# Reading a minibinder interface, substitution by substitution

The target is an acetylserotonin O-methyltransferase dimerisation domain-containing protein from Halobacteriaceae.

Target sequence: MRYKPVPPAPDSPDVVSRARDSLPESVDPDVDCCARVMDAVGVDRGTAADWLVFLAALGLLDERDGTYAQSAAAVERGALADAFVERVYGARELVDVLDDDPRTVEDIASRASVLRDAERVARLLAWCQLLGLAERADGGYRVANERR

Starting minibinder sequence: SKFFELFSPDELRELEEDFGISEESVEEAVEAGDVEELEDFMQMMFLFLLRNGLNKLFKEAKEFFEEAIEKAEEVNQ

A model of the two together, with the target as the first chain:
Amino acid sequence: MRYKPVPPAPDSPDVVSRARDSLPESVDPDVDCCARVMDAVGVDRGTAADWLVFLAALGLLDERDGTYAQSAAAVERGALADAFVERVYGARELVDVLDDDPRTVEDIASRASVLRDAERVARLLAWCQLLGLAERADGGYRVANERR
Amino acid sequence: SKFFELFSPDELRELEEDFGISEESVEEAVEAGDVEELEDFMQMMFLFLLRNGLNKLFKEAKEFFEEAIEKAEEVNQ
Repeated sequence: MRYKPVPPAPDSPDVVSRARDSLPESVDPDVDCCARVMDAVGVDRGTAADWLVFLAALGLLDERDGTYAQSAAAVERGALADAFVERVYGARELVDVLDDDPRTVEDIASRASVLRDAERVARLLAWCQLLGLAERADGGYRVANERR
Repeated sequence: SKFFELFSPDELRELEEDFGISEESVEEAVEAGDVEELEDFMQMMFLFLLRNGLNKLFKEAKEFFEEAIEKAEEVNQ
């Protein structure tokens, strides 16, 4: 229910697969999971930790006492979008604000009453774009055309 | 409490300044019966531990916050 960390959205969905695939297939307490993500994604340790918690929240990793392994879930954009909306705090409210009219990050933040942090809103919107929930338009965001 | 003695002064400062977690803030949440805040503190503690390479302390942190939550639940009864 609380604010789970959201790392900066990557440039492509392939980065999500690369981050997940860098981890062992079963929990191994001797593996430095942050170091694996640092190498795979090219981020510092703090951001790598955010990736681990975020991917676990999306169901792509299993966690045991601070160590992580790949879950059985496939990395598939539609399933990730569904998990994001269901499990990431504020994501559903954010998506519900989107419509055909392009809106600035600031406007979206004012309309999504449970989210008062424009920086978090911007990160969530970048993930929405990556996951096919939103698209950029006119310096802002609107609901993605591909949502049928 | 003995749990906070596990951290260096720099780590304690980061916990308080960046995560809002201190021995005082946990005690205040327990006395208020604020289970939701304590659950949030536990998640933020786990993130702090990951960020600082302190994964060996996960079990001890989990035990500490679970006990705090139990005490807060008693306040609510």

Nothing here is measured in the laboratory: all structures and effects on binding are computed predictions.

## Binder helix 5 and the target's D65–G66 loop

Problem: Each design is built on the best one so far, called the template, which at present is the starting sequence. Binder F58, in helix 5, rests against target loop residues D65 and G66. What is the likely effect of F58->G?

Solution: Likely a loss in binding, so the template stays. The variant cannot be placed on the target with confidence. Glycine removes the ring that covers the loop and also tends to destabilize helices, and either could contribute.

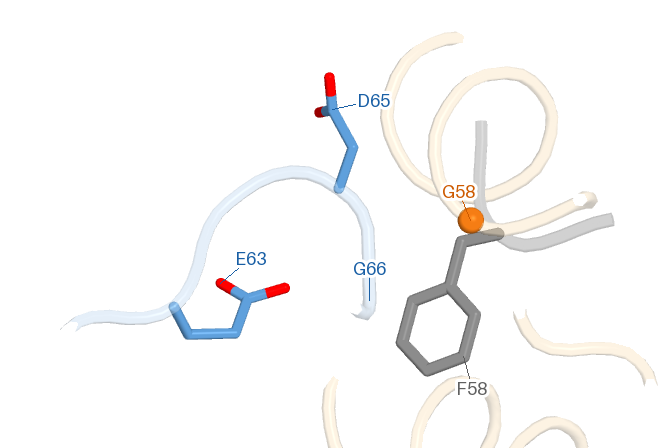
F58->G beside target E63, D65 and G66, with the old side chain in gray, the new one in orange and target residues in blue. In every panel, a dashed line is a polar contact in that particular model; the text counts only contacts that most of the models share.

## Binder helix 4 and the target's N-terminus

Problem: Binder D40, in helix 4, only grazes target R2. With D40->F, is binding tightened or loosened?

Solution: Tightened, the prediction says, and this design becomes the template. F40 lies against target M1, R2 and Y3. Binder D18 also gains a backbone-to-backbone hydrogen bond with target M1, binder F19 meets the same methionine, and binder Q43 reaches target K4. A broad nonpolar ring probably gives the target's N-terminus a better resting surface than a short carboxylate does.

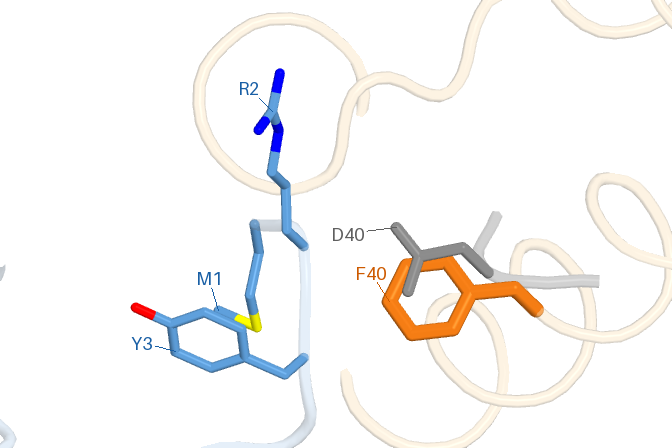
D40->F with target M1, R2 and Y3.

Problem: Binder Q43, a helical turn along, now leans on target K4. True or false: Q43->Y makes a weaker binder.

Solution: True, it is predicted to be weaker, and Q43 stays. Tyrosine keeps target K4 and adds V53, but binder D18, F19 and F40 all lose their hold on target M1. The bulky ring may gain its local contact at the cost of unsettling the target's N-terminus.

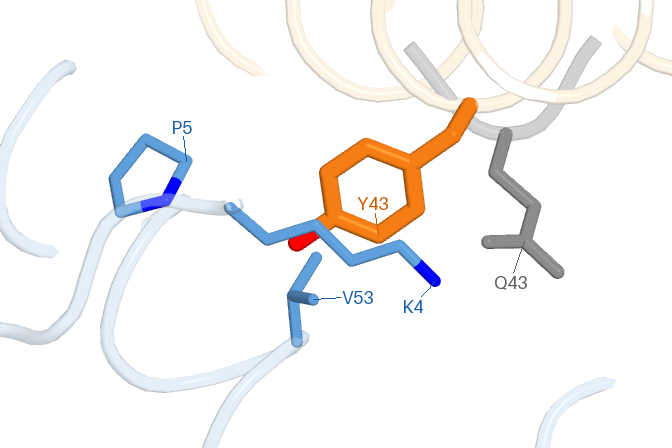
Q43->Y with target K4, P5 and V53.

Problem: Binder F41, also in helix 4, makes no lasting contact with the target. Sort F41->Y into one of three bins: stronger binder, weaker binder or no change.

Solution: Essentially no change is predicted, and the template keeps F41. Tyrosine finds no steady partner on the target either, so its added hydroxyl presumably has little to offer the interface.

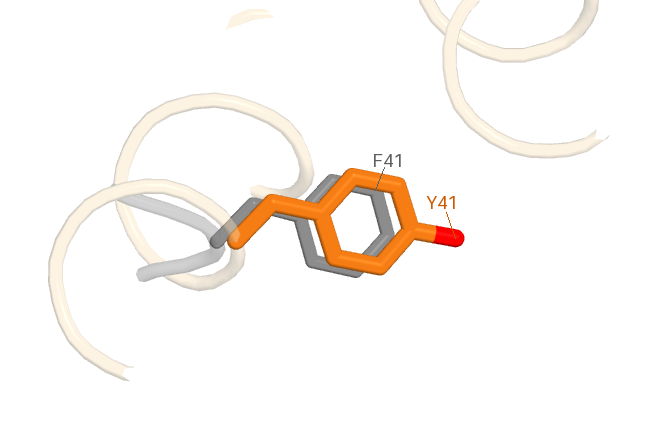
F41->Y, with no target residue near enough to draw.

## Binder helix 4 and the adjoining loop

Problem: Binder L47, in helix 4, sits against target P5 and A49. Determine whether the L47->F variant retains, exceeds or falls short of the template's binding.

Solution: It falls far short in the model and is set aside. The ring touches target P5, A49 and D50, and binder L50 gains contact with target A49 and L52, but binder D18 and F19 let go of target M1. A large nonpolar group may be a poor neighbor for the target's charged D50.

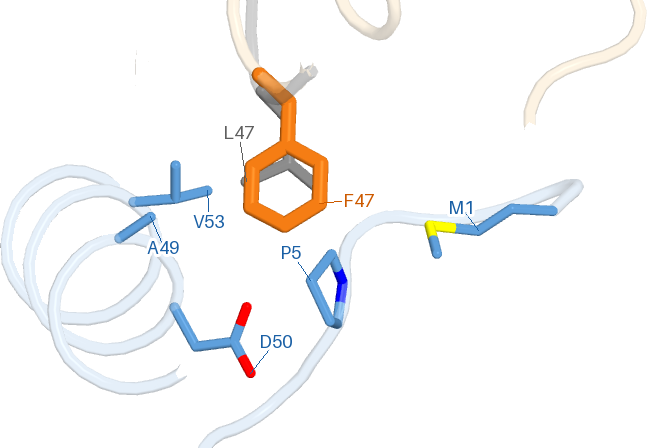
L47->F with target M1, P5, A49, D50 and V53.

Problem: Binder R51, in helix 4, lies along target G46 and A49 and forms a salt bridge with target D50. What is the likely effect of R51->Q?

Solution: Likely a large loss in binding, so R51 stays. No reliable bound arrangement emerges. Glutamine can form hydrogen bonds, but it is shorter and neutral, which suggests that the missing salt bridge matters.

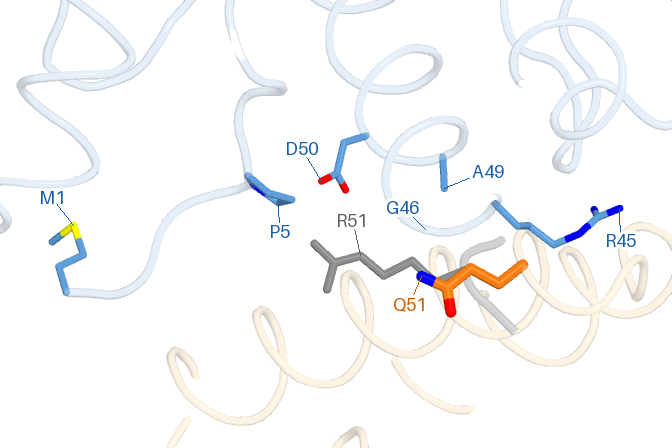
R51->Q with target M1, P5, R45, G46, A49 and D50.

Problem: Binder G53, in the loop between helices 4 and 5, just brushes target R45. Does G53->Q tighten or loosen binding?

Solution: It is predicted to loosen binding greatly, and G53 stays. The model is unsure where this variant sits, so contacts cannot explain the result. Glycine can adopt backbone angles that other residues resist, and this turn may need them.

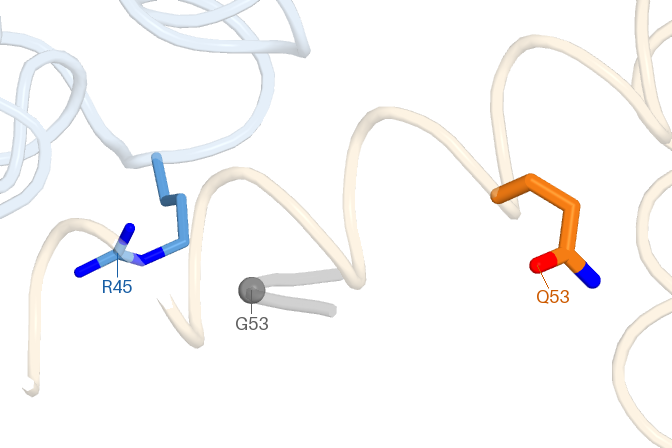
G53->Q near target R45, with the variant laid onto the template's pose.

Problem: Return to binder R51, with its contacts to target G46 and A49 and its salt bridge to D50. True or false: R51->M weakens binding.

Solution: True, the computed binding is much weaker, and the substitution is dropped. The variant has no dependable placement. Methionine resembles arginine's long nonpolar stem, so the stem alone appears insufficient.

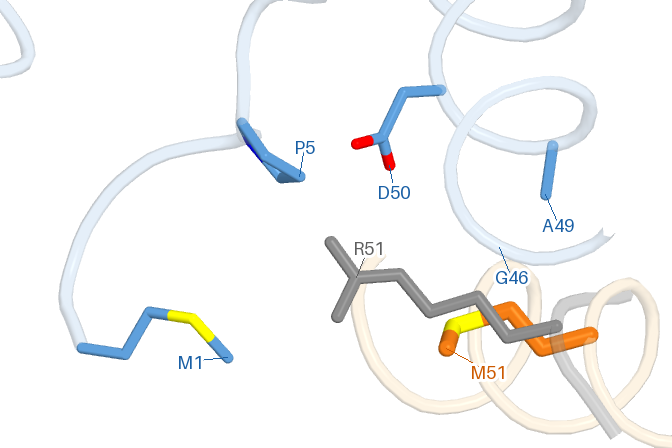
R51->M with target M1, P5, G46, A49 and D50.

Problem: R51->H puts an imidazole ring in place of the binder arginine that pairs with target D50. Which bin fits: stronger, weaker or no change?

Solution: Much weaker, by prediction, and the template stands. Again no trustworthy complex appears. Histidine is short and mostly uncharged at neutral pH, so it probably supplies neither arginine's reach nor its charge.

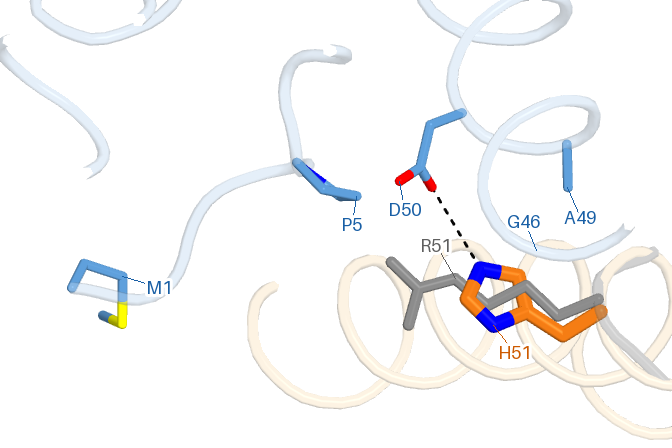
R51->H with target M1, P5, G46, A49 and D50.

Problem: Binder L47 still contacts target P5 and A49. Does the L47->S variant retain, exceed or fall short of the template's binding?

Solution: Its predicted binding far exceeds the template's, and it becomes the new template, carrying F40 along. S47 hydrogen bonds to target Y3 and D50 and nestles against Y3. The binder shifts: its F19 meets target Y3 and its F40 reaches target P5 and Y89. In exchange, binder D18 and F19 release target M1, and F40 leaves target R2. A small hydroxyl seems to suit these polar partners better than leucine or the still bulkier phenylalanine.

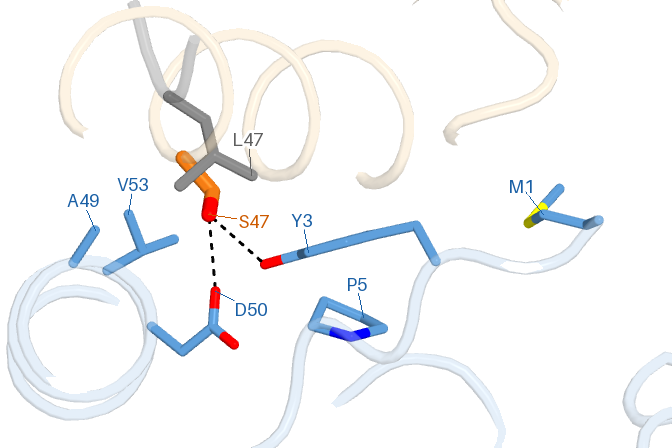
L47->S with target M1, Y3, P5, A49, D50 and V53.

## The target surface around A49, L52 and V53

Problem: In the shifted template, binder Q43 touches target V53. What is the likely effect of Q43->E?

Solution: Likely no real change in predicted binding, so Q43 remains. Glutamate touches target V53 too. The side chains are nearly alike in shape, and the added charge seems to matter little here.

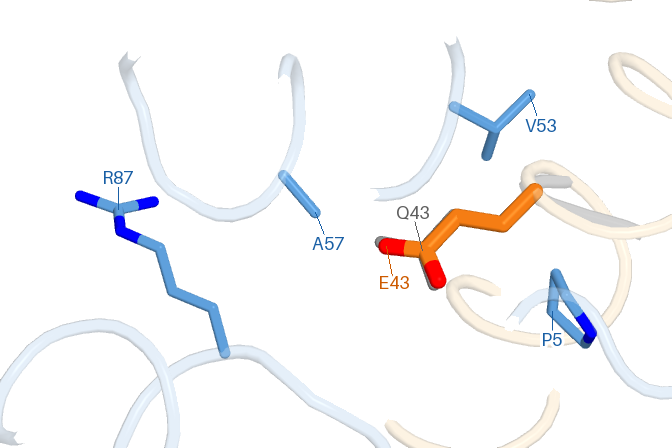
Q43->E with target P5, V53, A57 and R87.

Problem: Binder L50, in helix 4, fits against target A49, L52 and Y68. With L50->A, is binding tightened or loosened?

Solution: Loosened, by the look of the model, and L50 stays. Alanine only skims target C34, R45 and A49, and the binder moves. Binder E39 and F40 gain target M1 and K4 respectively, and binder Q43 hydrogen bonds to the backbone of target R2. However, binder F19 loses target Y3, and F40 loses target M1 and P5. Leucine probably fills a hydrophobic patch that holds the helix in position.

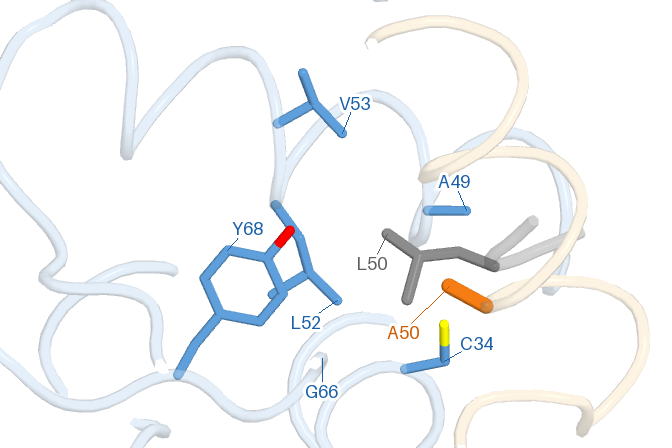
L50->A with target C34, A49, L52, V53, G66 and Y68.

Problem: L50->I changes the shape, but not the size, of the binder side chain facing target A49, L52 and Y68. True or false: it makes a weaker binder.

Solution: True, and the predicted loss is large, so leucine is kept. Isoleucine retains target A49 and Y68 but misses L52, while binder F40 and M44 lose target M1. Branching next to the backbone may spoil the fit, although the contacts do not explain why isoleucine fares worse than alanine.

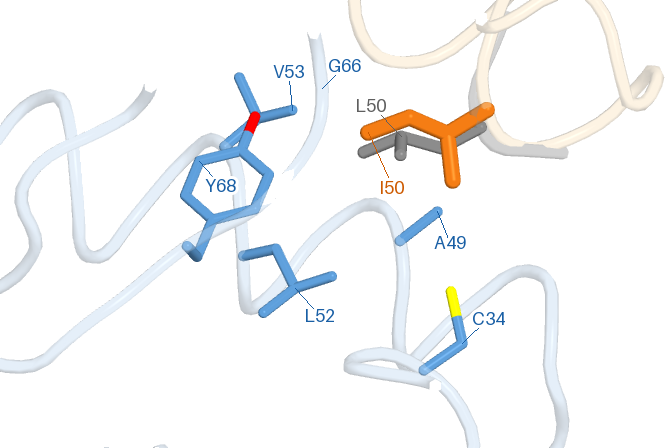
L50->I with target C34, A49, L52, V53, G66 and Y68.

## Across binder helices 4 and 5

Problem: Binder F58 now covers target E63, D65 and G66. Sort F58->R into a bin: stronger binder, weaker binder or no change.

Solution: A far weaker binder is predicted, and F58 stays. The model finds no convincing way to seat the variant. Despite the acidic neighbors, this site appears to favor a flat ring over a flexible, positively charged chain.

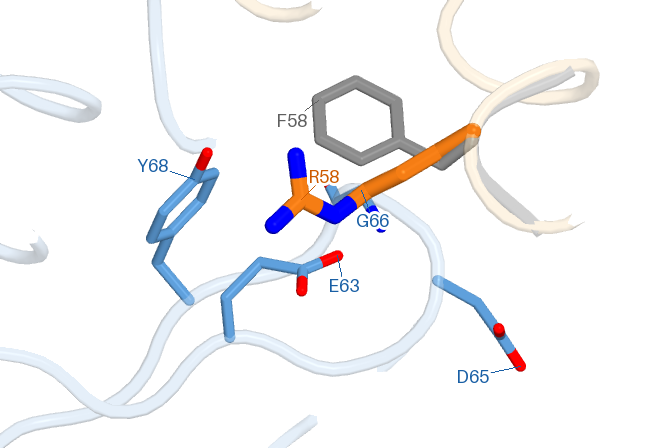
F58->R near target E63, D65, G66 and Y68, with the variant laid onto the template's pose.

Problem: With S47 in place, binder R51 touches target Y3 and G46, hydrogen bonds to the G46 backbone and forms a salt bridge with target D50. Determine whether R51->H retains, exceeds or falls short of this template's binding.

Solution: It is computed to fall far short, and R51 remains. Histidine keeps both the contact and the hydrogen bond with target G46, but loses Y3 and the salt bridge. Binder F40 and M44 also lose target M1, and binder S47 no longer nestles against target Y3. As with the earlier substitutions here, the missing charge pair is a likely cause.

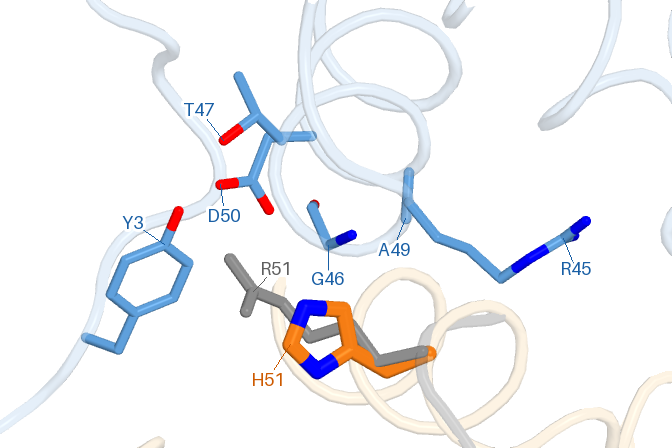
R51->H with target Y3, R45, G46, T47, A49 and D50.

Problem: Binder F40 lies among target M1, P5, Y89 and R120. What is the likely effect of F40->M?

Solution: No real change in binding is expected, and the template keeps F40. Methionine holds on to target M1 and Y89 and trades P5 and R120 for K4. Nonpolar bulk seems more important here than aromatic character.

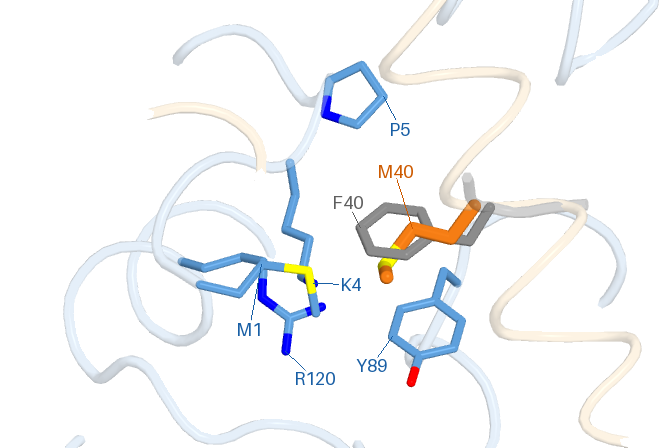
F40->M with target M1, K4, P5, Y89 and R120.

Problem: Binder F58 contacts target E63, D65 and G66 in the template carrying F40 and S47. In this setting, does F58->G tighten or loosen binding?

Solution: It loosens modelled binding sharply and is not carried forward. Glycine scarcely reaches target D65 and G66. Binder L50 gains target C34, but binder F40 and M44 lose target M1, and binder S47 loses its hydrogen bond to target Y3. The ring may therefore steady distant parts of the interface as well as its own.

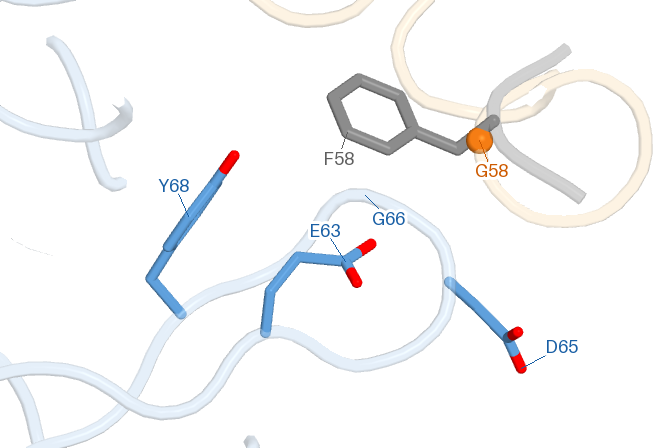
F58->G with target E63, D65, G66 and Y68.

## The whole interface

The best design overall combines D40->F and L47->S. It is predicted to bind far better than the starting minibinder, and its interface is modelled with confidence.

Final sequence: SKFFELFSPDELRELEEDFGISEESVEEAVEAGDVEELEFFMQMMFSFLLRNGLNKLFKEAKEFFEEAIEKAEEVNQ

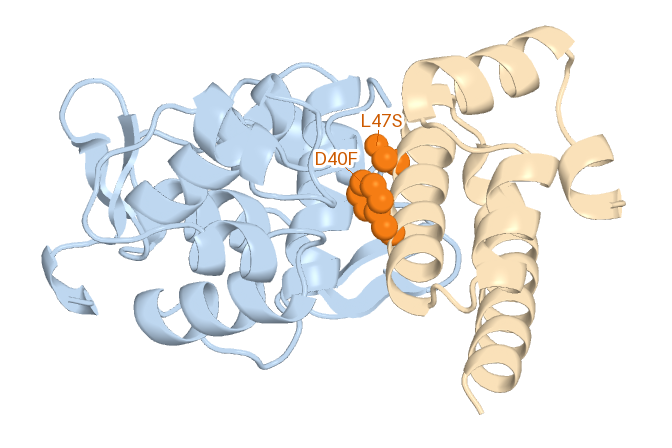
The final complex, with the target in pale blue, the binder in pale orange and the side chains from D40->F and L47->S as orange spheres.

The predictions favor a binder that grips this target mainly through helices 4 and 5. Target Y3 and D50 form a polar center, best served by a small hydrogen-bonding serine at binder position 47 and a long, positively charged arginine at 51. Around it, the binder does best with a large nonpolar residue at 40, either phenylalanine or methionine, for target M1 and Y89; leucine at 50 for target A49, L52 and Y68; and phenylalanine at 58 over target E63, D65 and G66.

Other modelled contacts are not probed by substitution. They include backbone hydrogen bonds from binder D18 to target R2 and Y3, a hydrogen bond from binder N55 to the backbone of target G66, and a salt bridge between binder K62 and target E63.

On the binder, the predictions tolerate tyrosine at 41 and glutamate at 43. They argue against tyrosine at 43, phenylalanine at 47, alanine or isoleucine at 50, shorter neutral residues at 51, glutamine in place of the loop glycine at 53, and giving up the ring at 58.